User: The target is an acyl-CoA thioesterase from Burkholderiales.

Target sequence: MHHTSTHKTVFFQTCAAGRKHRQHVQSAATVSKGAHLNWDYPHAHTLPVTPEAGDIDGLQHTNNAVYVRWCEHIAWHHSATLGLDLDDYRRLDRAMAIRRGEYDYLLPTRAGEALTLATWLCASDGRSSMERRFQLIRDSDGATVVRARWELICIELSSGRARRLPPEFLAVYEPAIVAARQPVQA

Starting nanobody, numbered sequentially: QVQLQESGGGLVQPGGSLRLSCAASGFTFSDHNMYWVRQAPEKGLEWVSTIMSKGGKKYYKDSVKGRFTVSRDNAKNTLYLQMNSLKPEDAAQYYCATLIRSRGSTSYRGQGTQVTVSS

This is the structural model for those sequences.
């Protein structure tokens, strides 16, 4: 039986935390493994994740907050891969802040399970907002266990105010925007 | 239908030069920003350069500034990337890309062209 919950938490910290992301970065072999999974969108940016003993709650399932932490990690990993990292955000005095996050917890996971997490940038108004999506697939059976969506807004770091996307963000992020599966290109 | 066709890749020694081209059709080329992105086996998709539709302003990833020059010829619907002083880290499949805004916005890429840097 599936259950779905929506988190109302706004995560301004995830894009502007200042902390260097030194979490486990996976190699090209992980990209190869994830390529055959049934992703919602083309061109997934993926990382493998595995719940560890410390991630498990008293019901012996992965704590829901762990999925949120993994989403934040892969979003930074994706952005850095595209060409914008925390130093760029500081230099430009701009960040993409989470205004709203929605998480659908479809199946529980347990310690030791091999999972693949994917992320995409899925929309932008070209002015101040972007959408990021996530899908977590269990490697053993190909089941989607979590889906998530972030509504992102560009802010000025020094003031916290909403601001236009700087040209540097447009230049780097726009080419990565994907839509749901496209008909075959004629 | 949107089509993007990259060409000009090949094998070059460190310090050498290549010029990539991207022929575009199926959309109004002059109205759209154009991008170069690349993918190496050990990395995900990586942004390289952007040239804007209006004013032609150019943007580069820091590691390629001063070595790469993006340009466009709107009369020929063609995007270019001049790559000088090539390094082994520049080896990748290079794609041109554009975002075509409509309901749902979609980013398009071609099939890519391979750049190999070795002695």
């Amino acid at each position: 039986m599936h259950h779905t919950s929506t988190h109302k938490t706004v995560f301004f910290q995830t894009c502007a935390a200042g902390r260097k992301h030194r979490q486990h970065v996976q190699s090209a072999a992980t990209v190869s493994k994830g390529a055959h999974l049934n992703w919602d969108y083309p061109h997934a940016h993926t990382l493998p994740v595995t719940p560890e003993a410390g991630d498990i709650d008293g019901l012996q399932h992965t704590n829901n907050a762990v999925y949120v932490r993994w989403c934040e990690h892969i979003a930074w990993h994706h952005s850095a891969t595209l060409g914008l990292d925390l130093d760029d955000y500081r230099r430009l005095d701009r960040a993409m802040a989470i205004r709203r996050g929605e998480y659908d917890y479809l199946l529980p996971t347990r310690a030791g399970e091999a999972l693949t997490l994917a992320t995409w940038l899925c929309a932008s108004d070209g002015r101040s907002s972007m959408e990021r999506r996530f899908q977590l697939i269990r490697d053993s059976d190909g089941a989607t266990v979590v889906r998530a969506r972030w509504e992102l807004i560009c802010i000025e770091l020094s003031s916290g105010r909403a601001r236009r996307l700087p040209p540097e963000f447009l230049a780097v992020y726009e080419p990565a925007i994907v839509a749901a599966r496209q008909p075959v290109q004629a | 239908q949107v089509q993007l066709q990259e060409s000009g890749g090949g094998l070059v020694q460190p310090g050498g030069s290549l010029r990539l081209s991207c022929a575009a059709s199926g959309f109004t080329f002059s109205d759209h920003n154009m991008y170069w992105v690349r993918q190496a086996p050990e990395k995900g998709l990586e942004w390289v350069s952007t040239i804007m539709s209006k004013g032609g302003k150019k943007y580069y990833k820091d590691s390629v500034k001063g070595r790469f020059t993006v340009s466009r010829d709107n009369a020929k619907n063609t995007l270019y990337l001049q790559m000088n002083s090539l390094k082994p880290e520049d080896a990748a499949q290079y794609y041109c890309a554009t975002l075509i805004r409509s309901r749902g916005s979609t980013s398009y890429r071609g099939q890519g062209t391979q750049v190999t840097v070795s002695s």

Expert: All structures and outcomes here are computed predictions, with no binding measured.

User: What's the likely effect of T50Y in the binder's CDR2?

Expert: Likely a loss in binding. Neither design has a reliable pose on the target, so contacts cannot explain it. The starting nanobody remains the reference, the best design so far.

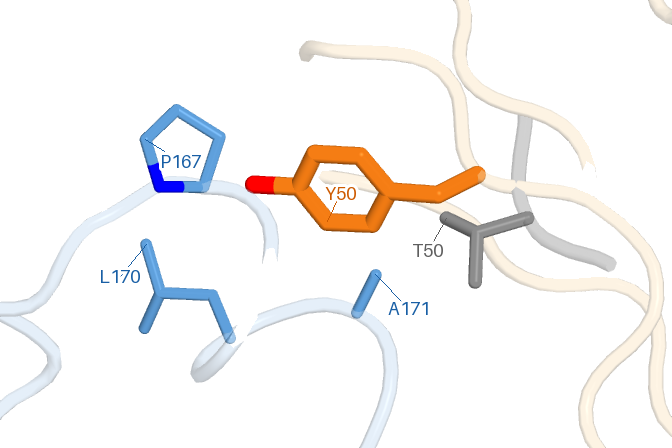
T50Y, with the old side chain gray, the new one orange, and target P167, L170 and A171 blue. The close-ups each come from a single predicted structure, whose polar contacts are dashed; some don't hold up in repeat predictions, and the text doesn't count them.

User: Would you expect Y108Q in CDR3 to loosen the binder's hold?

Expert: Yes, the predicted hold loosens. The pose stays uncertain, leaving the preference for tyrosine unexplained.

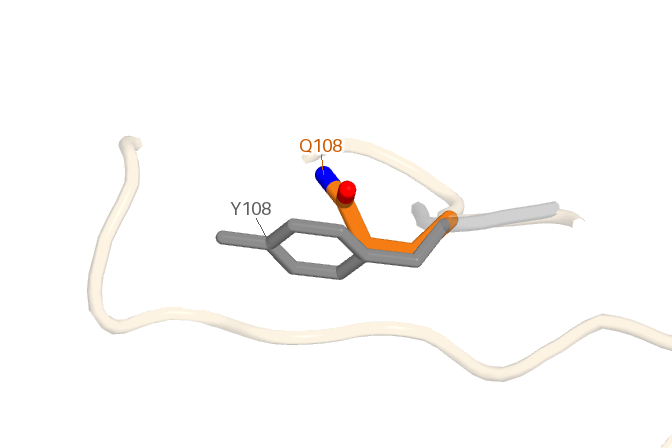
Y108Q, with the old binder laid onto the new pose and no target residue close enough to draw.

User: My colleague thinks R103K in CDR3 binds more poorly than the reference. Is that true?

Expert: No, it is predicted to bind more strongly and becomes the reference. A credible pose emerges, but the lysine, positive like arginine, makes no consistent target contact that would explain why.

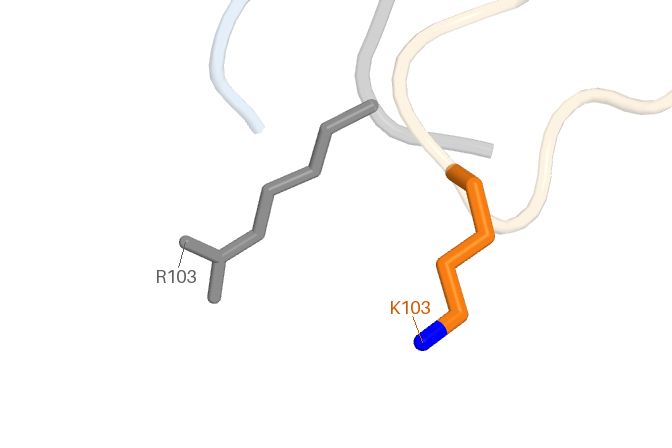
R103K, with no target residue near enough to show.

User: With Y35R in CDR1, does the binder become less sticky?

Expert: Yes, far less sticky in the prediction. Y35 rests against target A171, E174 and P175 and hydrogen-bonds to E174. Arginine could in principle pair with that glutamate, yet the pose becomes unreliable, suggesting that a ring fits better than a long, charged chain.

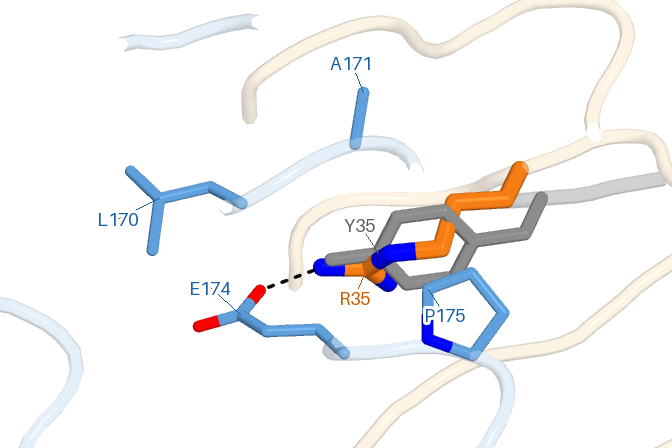
Y35R with target L170, A171, E174 and P175.

User: Can L99P in CDR3 be regarded as beneficial?

Expert: No, it is predicted to be strongly detrimental. L99 lies against target E174 and I177, while the variant has no dependable pose. Proline may both remove that packing and distort the loop.

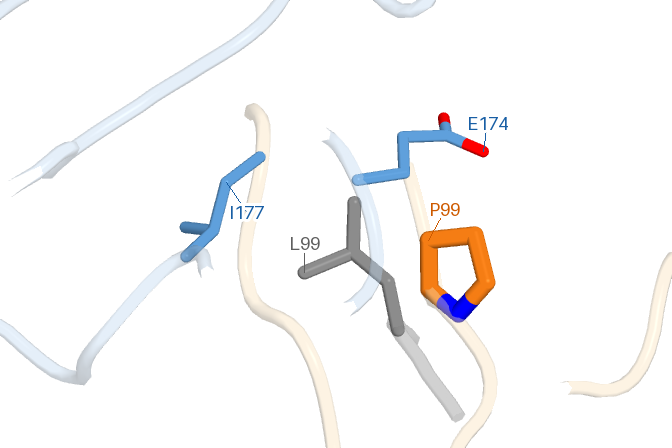
L99P with target E174 and I177.

User: Verdict on L99H with T106V, both in CDR3?

Expert: Detrimental to predicted binding. In the reference, L99 meets target E174 and I177, and T106 grazes target A179; the variant cannot be placed reliably. Losing the hydrophobic leucine may be responsible, but this pair cannot separate the effects.

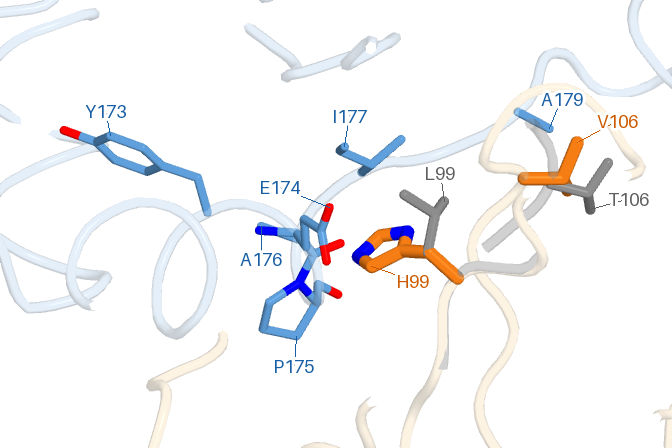
L99H and T106V laid onto the earlier pose, with target Y173, E174, P175, A176, I177 and A179.

User: What's the likely effect of S105A with T106V?

Expert: Likely a gain in binding, and both replacements enter the reference. Position 105 still brushes target I177 but no longer S124. Where threonine only grazed target A179, V106 packs against V178 and A179, and binder R101 now meets target D125. Trading a hydroxyl for a methyl at 106 plausibly suits those nonpolar neighbours, though neither replacement earns sole credit.

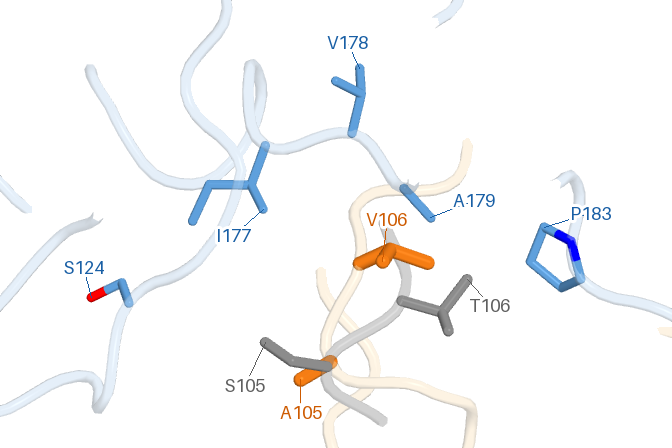
S105A and T106V with target S124, I177, V178, A179 and P183.

User: Would you expect K58T in CDR2, together with V106S, to loosen the hold?

Expert: Yes, the modelled hold loosens. Position 58 has no consistent contact either way, while S106 loses target V178 and only skims A179. Binder W47 and S107 lose their backbone hydrogen bonds to target L82 and I177, respectively, and S107 stops packing against target P175. The small, polar serine is the likelier cause.

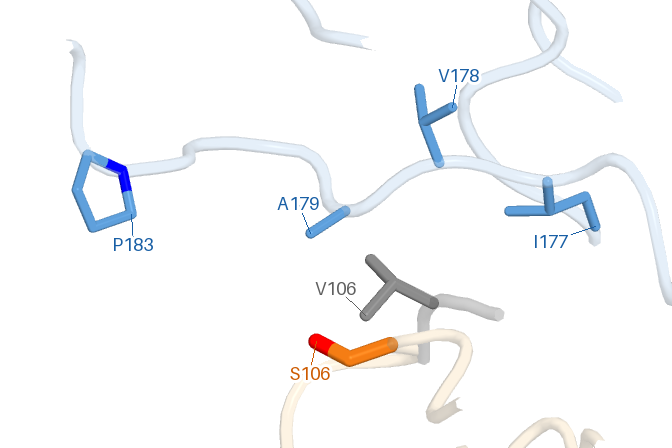
V106S with target I177, V178, A179 and P183.

User: Is my colleague right that T50V binds more poorly than the reference?

Expert: Yes, predicted binding is far poorer. Valine keeps threonine's packing against target A171 but cannot hydrogen-bond to its backbone. The binder shifts, losing W47's hydrogen bond and Y59's packing to that same alanine. Since the side chains are similar in size, the hydroxyl appears to matter.

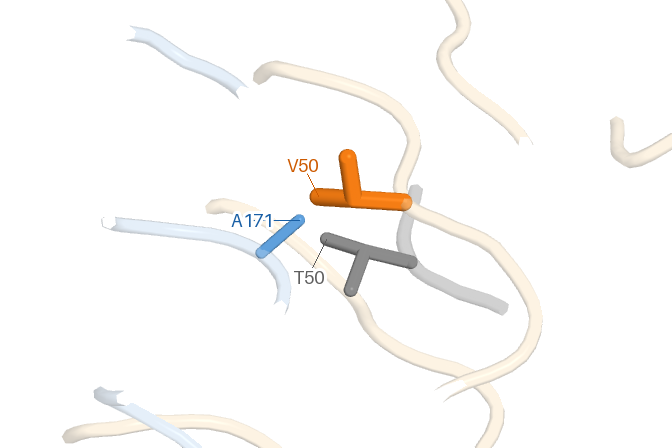
T50V with target A171.

User: Does Y35H make the binder less sticky?

Expert: No, it is predicted to be far stickier and becomes the reference. Histidine keeps tyrosine's packing against target A171, E174 and P175 and the hydrogen bond to E174, and adds one to the A171 backbone. Binder N33 gains a hydrogen bond to target E174, and binder L45 and A97 settle against target L82 and P175, respectively, although binder Y59 leaves A171. The smaller polar ring may let the surfaces fit more closely.

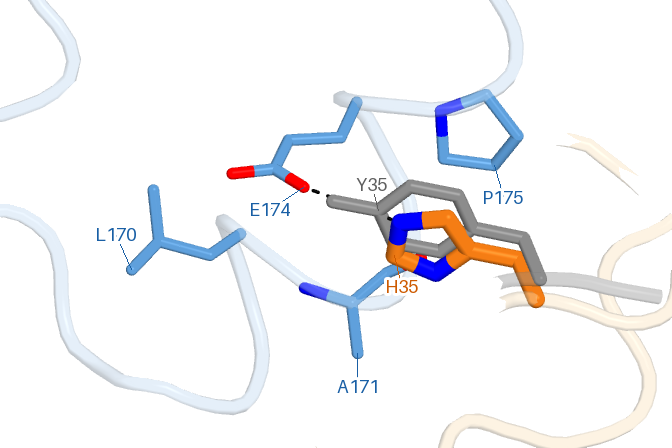
Y35H with target L170, A171, E174 and P175.

User: Can R101D in CDR3 be considered beneficial?

Expert: No, it is computed to be very detrimental. R101 hydrogen-bonds to the backbone of target S124 and lies against D125. With aspartate, no trustworthy pose remains; it is probably too short to reach, and target D125 may repel it.

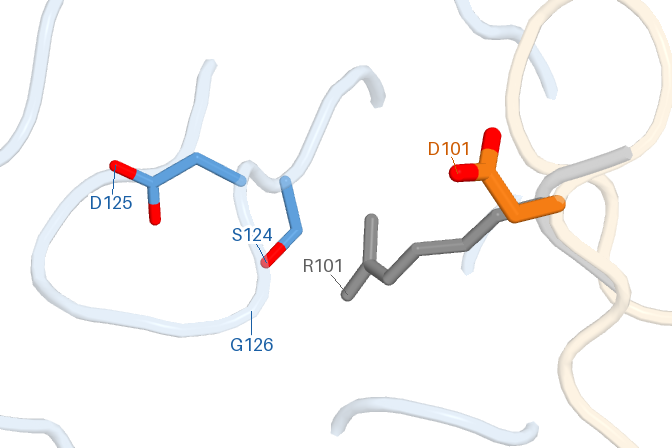
R101D laid onto the earlier pose, with target S124, D125 and G126.

User: Verdict on R101H with A105W?

Expert: Detrimental, by prediction. H101 keeps neither of arginine's contacts. A105 lightly touched target I177, A179 and A180, whereas W105 lies against target S124, D125 and G126. That new packing apparently fails to make up for the arginine, though either replacement could contribute to the loss.

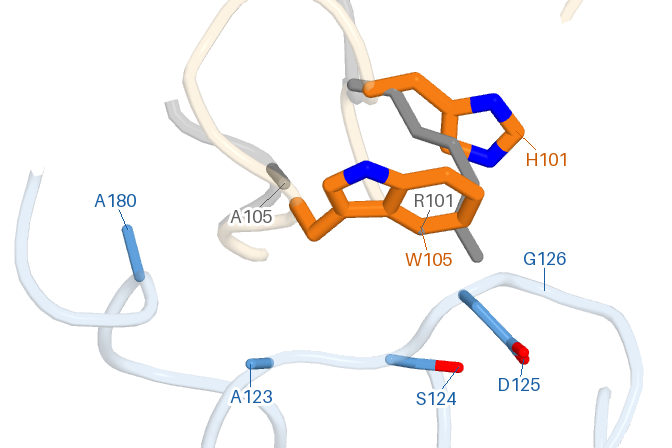
R101H and A105W with target A123, S124, D125, G126 and A180.

User: What's the likely effect of S107R in CDR3?

Expert: Likely a large loss in binding. S107 packs against target P175, hydrogen-bonds to its backbone, and pairs backbone to backbone with target I177. Arginine still bonds to both residues, but the backbone pairing goes and the binder moves. Binder H35 loses its bond to target A171, and binder L45 and A97 lose their packing. The bulk probably prevents a close fit.

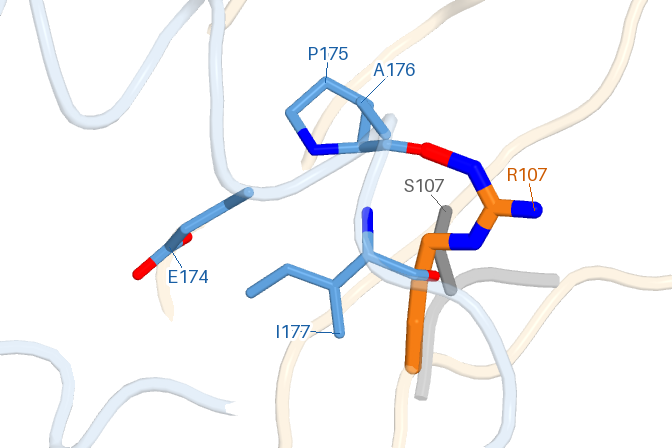
S107R with target E174, P175, A176 and I177.

User: Would you expect N33Y in CDR1, together with V106I, to loosen the hold?

Expert: Yes, it is expected to loosen. Y33 only brushes target E174, where asparagine made a hydrogen bond, and binder M52 loses target P167. Isoleucine retains valine's packing against target V178 and A179, so N33Y is the more plausible cause, although it is not isolated.

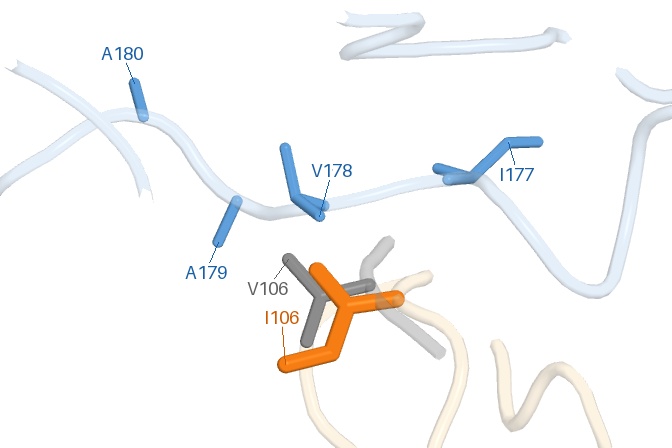
V106I with target I177, V178, A179 and A180.

User: My colleague expects M52G in CDR2, combined with S107R, to bind more poorly than the reference. Is that so?

Expert: Yes, far more poorly in the prediction. In the reference, M52 meets target P167, and S107 holds target P175 and I177; the variant has no reliable pose. Glycine removes the side chain, but S107R is already very damaging alone, so the cost of M52G is unclear.

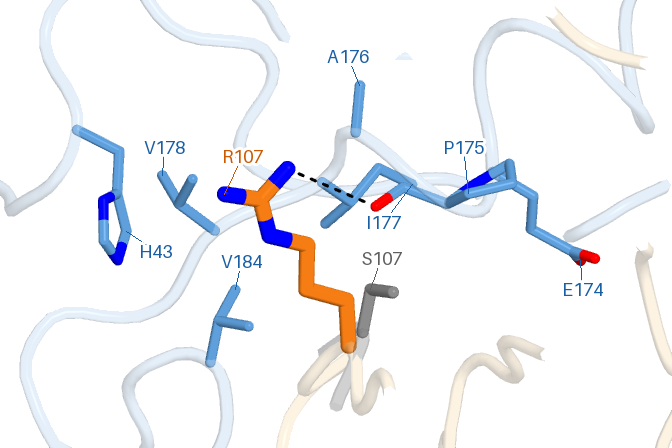
S107R with target H43, E174, P175, A176, I177, V178 and V184.

User: With Y59K in CDR2, does the binder become less sticky?

Expert: Yes, much less sticky as modelled. Tyrosine lies against target P167 and E168, while lysine meets A171 instead. The pose changes, and binder L45 and W47 lose their contacts with target L82. A broad ring seems to serve better than a positive charge, even beside a glutamate.

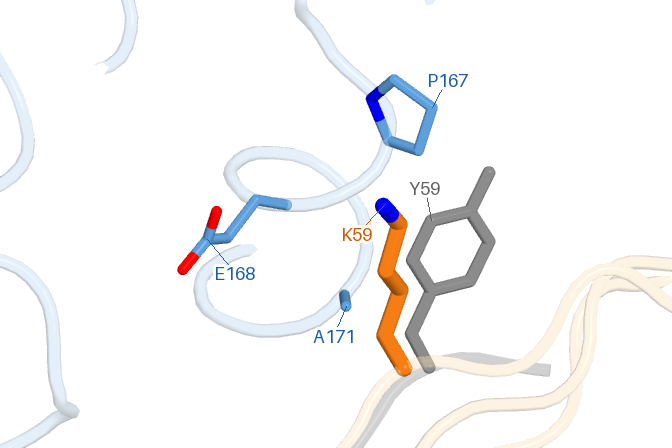
Y59K with target P167, E168 and A171.

User: Can R101W be regarded as beneficial for engaging the target?

Expert: No, it is predicted to be highly detrimental. Tryptophan packs against target D125 and G126 but lacks arginine's hydrogen bond to the S124 backbone. As with aspartate and histidine, the missing feature may be a long, positively charged hydrogen-bond donor.

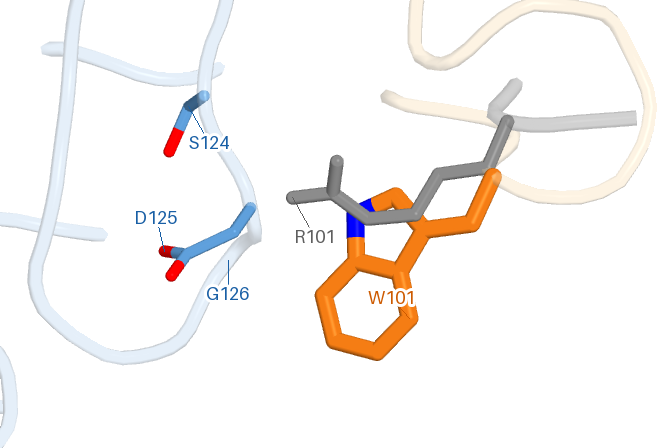
R101W with target S124, D125 and G126.

User: Which design is best overall?

Expert: The one carrying Y35H, R103K, S105A and T106V. It has a confidently modelled interface and is predicted to bind far better than the starting nanobody.

Its sequence: QVQLQESGGGLVQPGGSLRLSCAASGFTFSDHNMHWVRQAPEKGLEWVSTIMSKGGKKYYKDSVKGRFTVSRDNAKNTLYLQMNSLKPEDAAQYYCATLIRSKGAVSYRGQGTQVTVSS

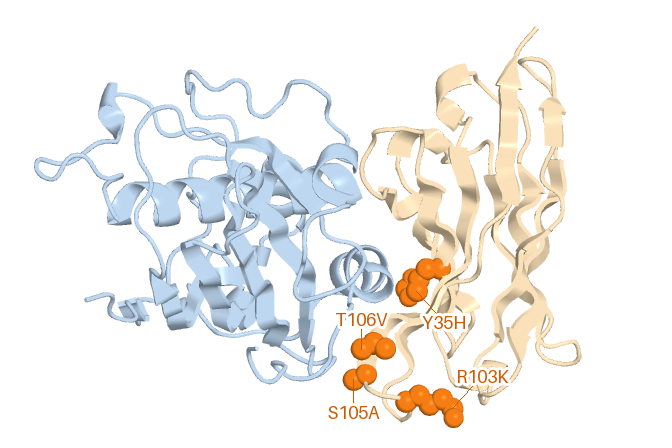
The final complex, with the target pale blue, the binder pale orange, and side chains that differ from the start as orange spheres.

User: What does this target want from a binder?

Expert: The predictions favor a close fit along target P167 to A179, with several hydrogen bonds to its backbone. Compact polar binder residues sit at the centre: H35 bonds to target A171 and E174, T50 to A171, N33 to E174, and S107 to P175 and I177.

Around them, the favored binder has an aromatic ring at 59, aliphatic side chains at 99 and probably 106, and arginine at 101 reaching target S124 and D125. Binder M52 and A97 add packing, while framework V37, L45, W47 and R109 extend the interface, though no variant probes A97 or these framework positions.

The predictions argue against arginine at 35 or 107, lysine at 59, proline at 99, and giving up R101 or the hydroxyl of T50. A nearby acidic residue is not reason enough to add a positive charge, and extra packing does not appear to repay a lost hydrogen bond to the target's backbone.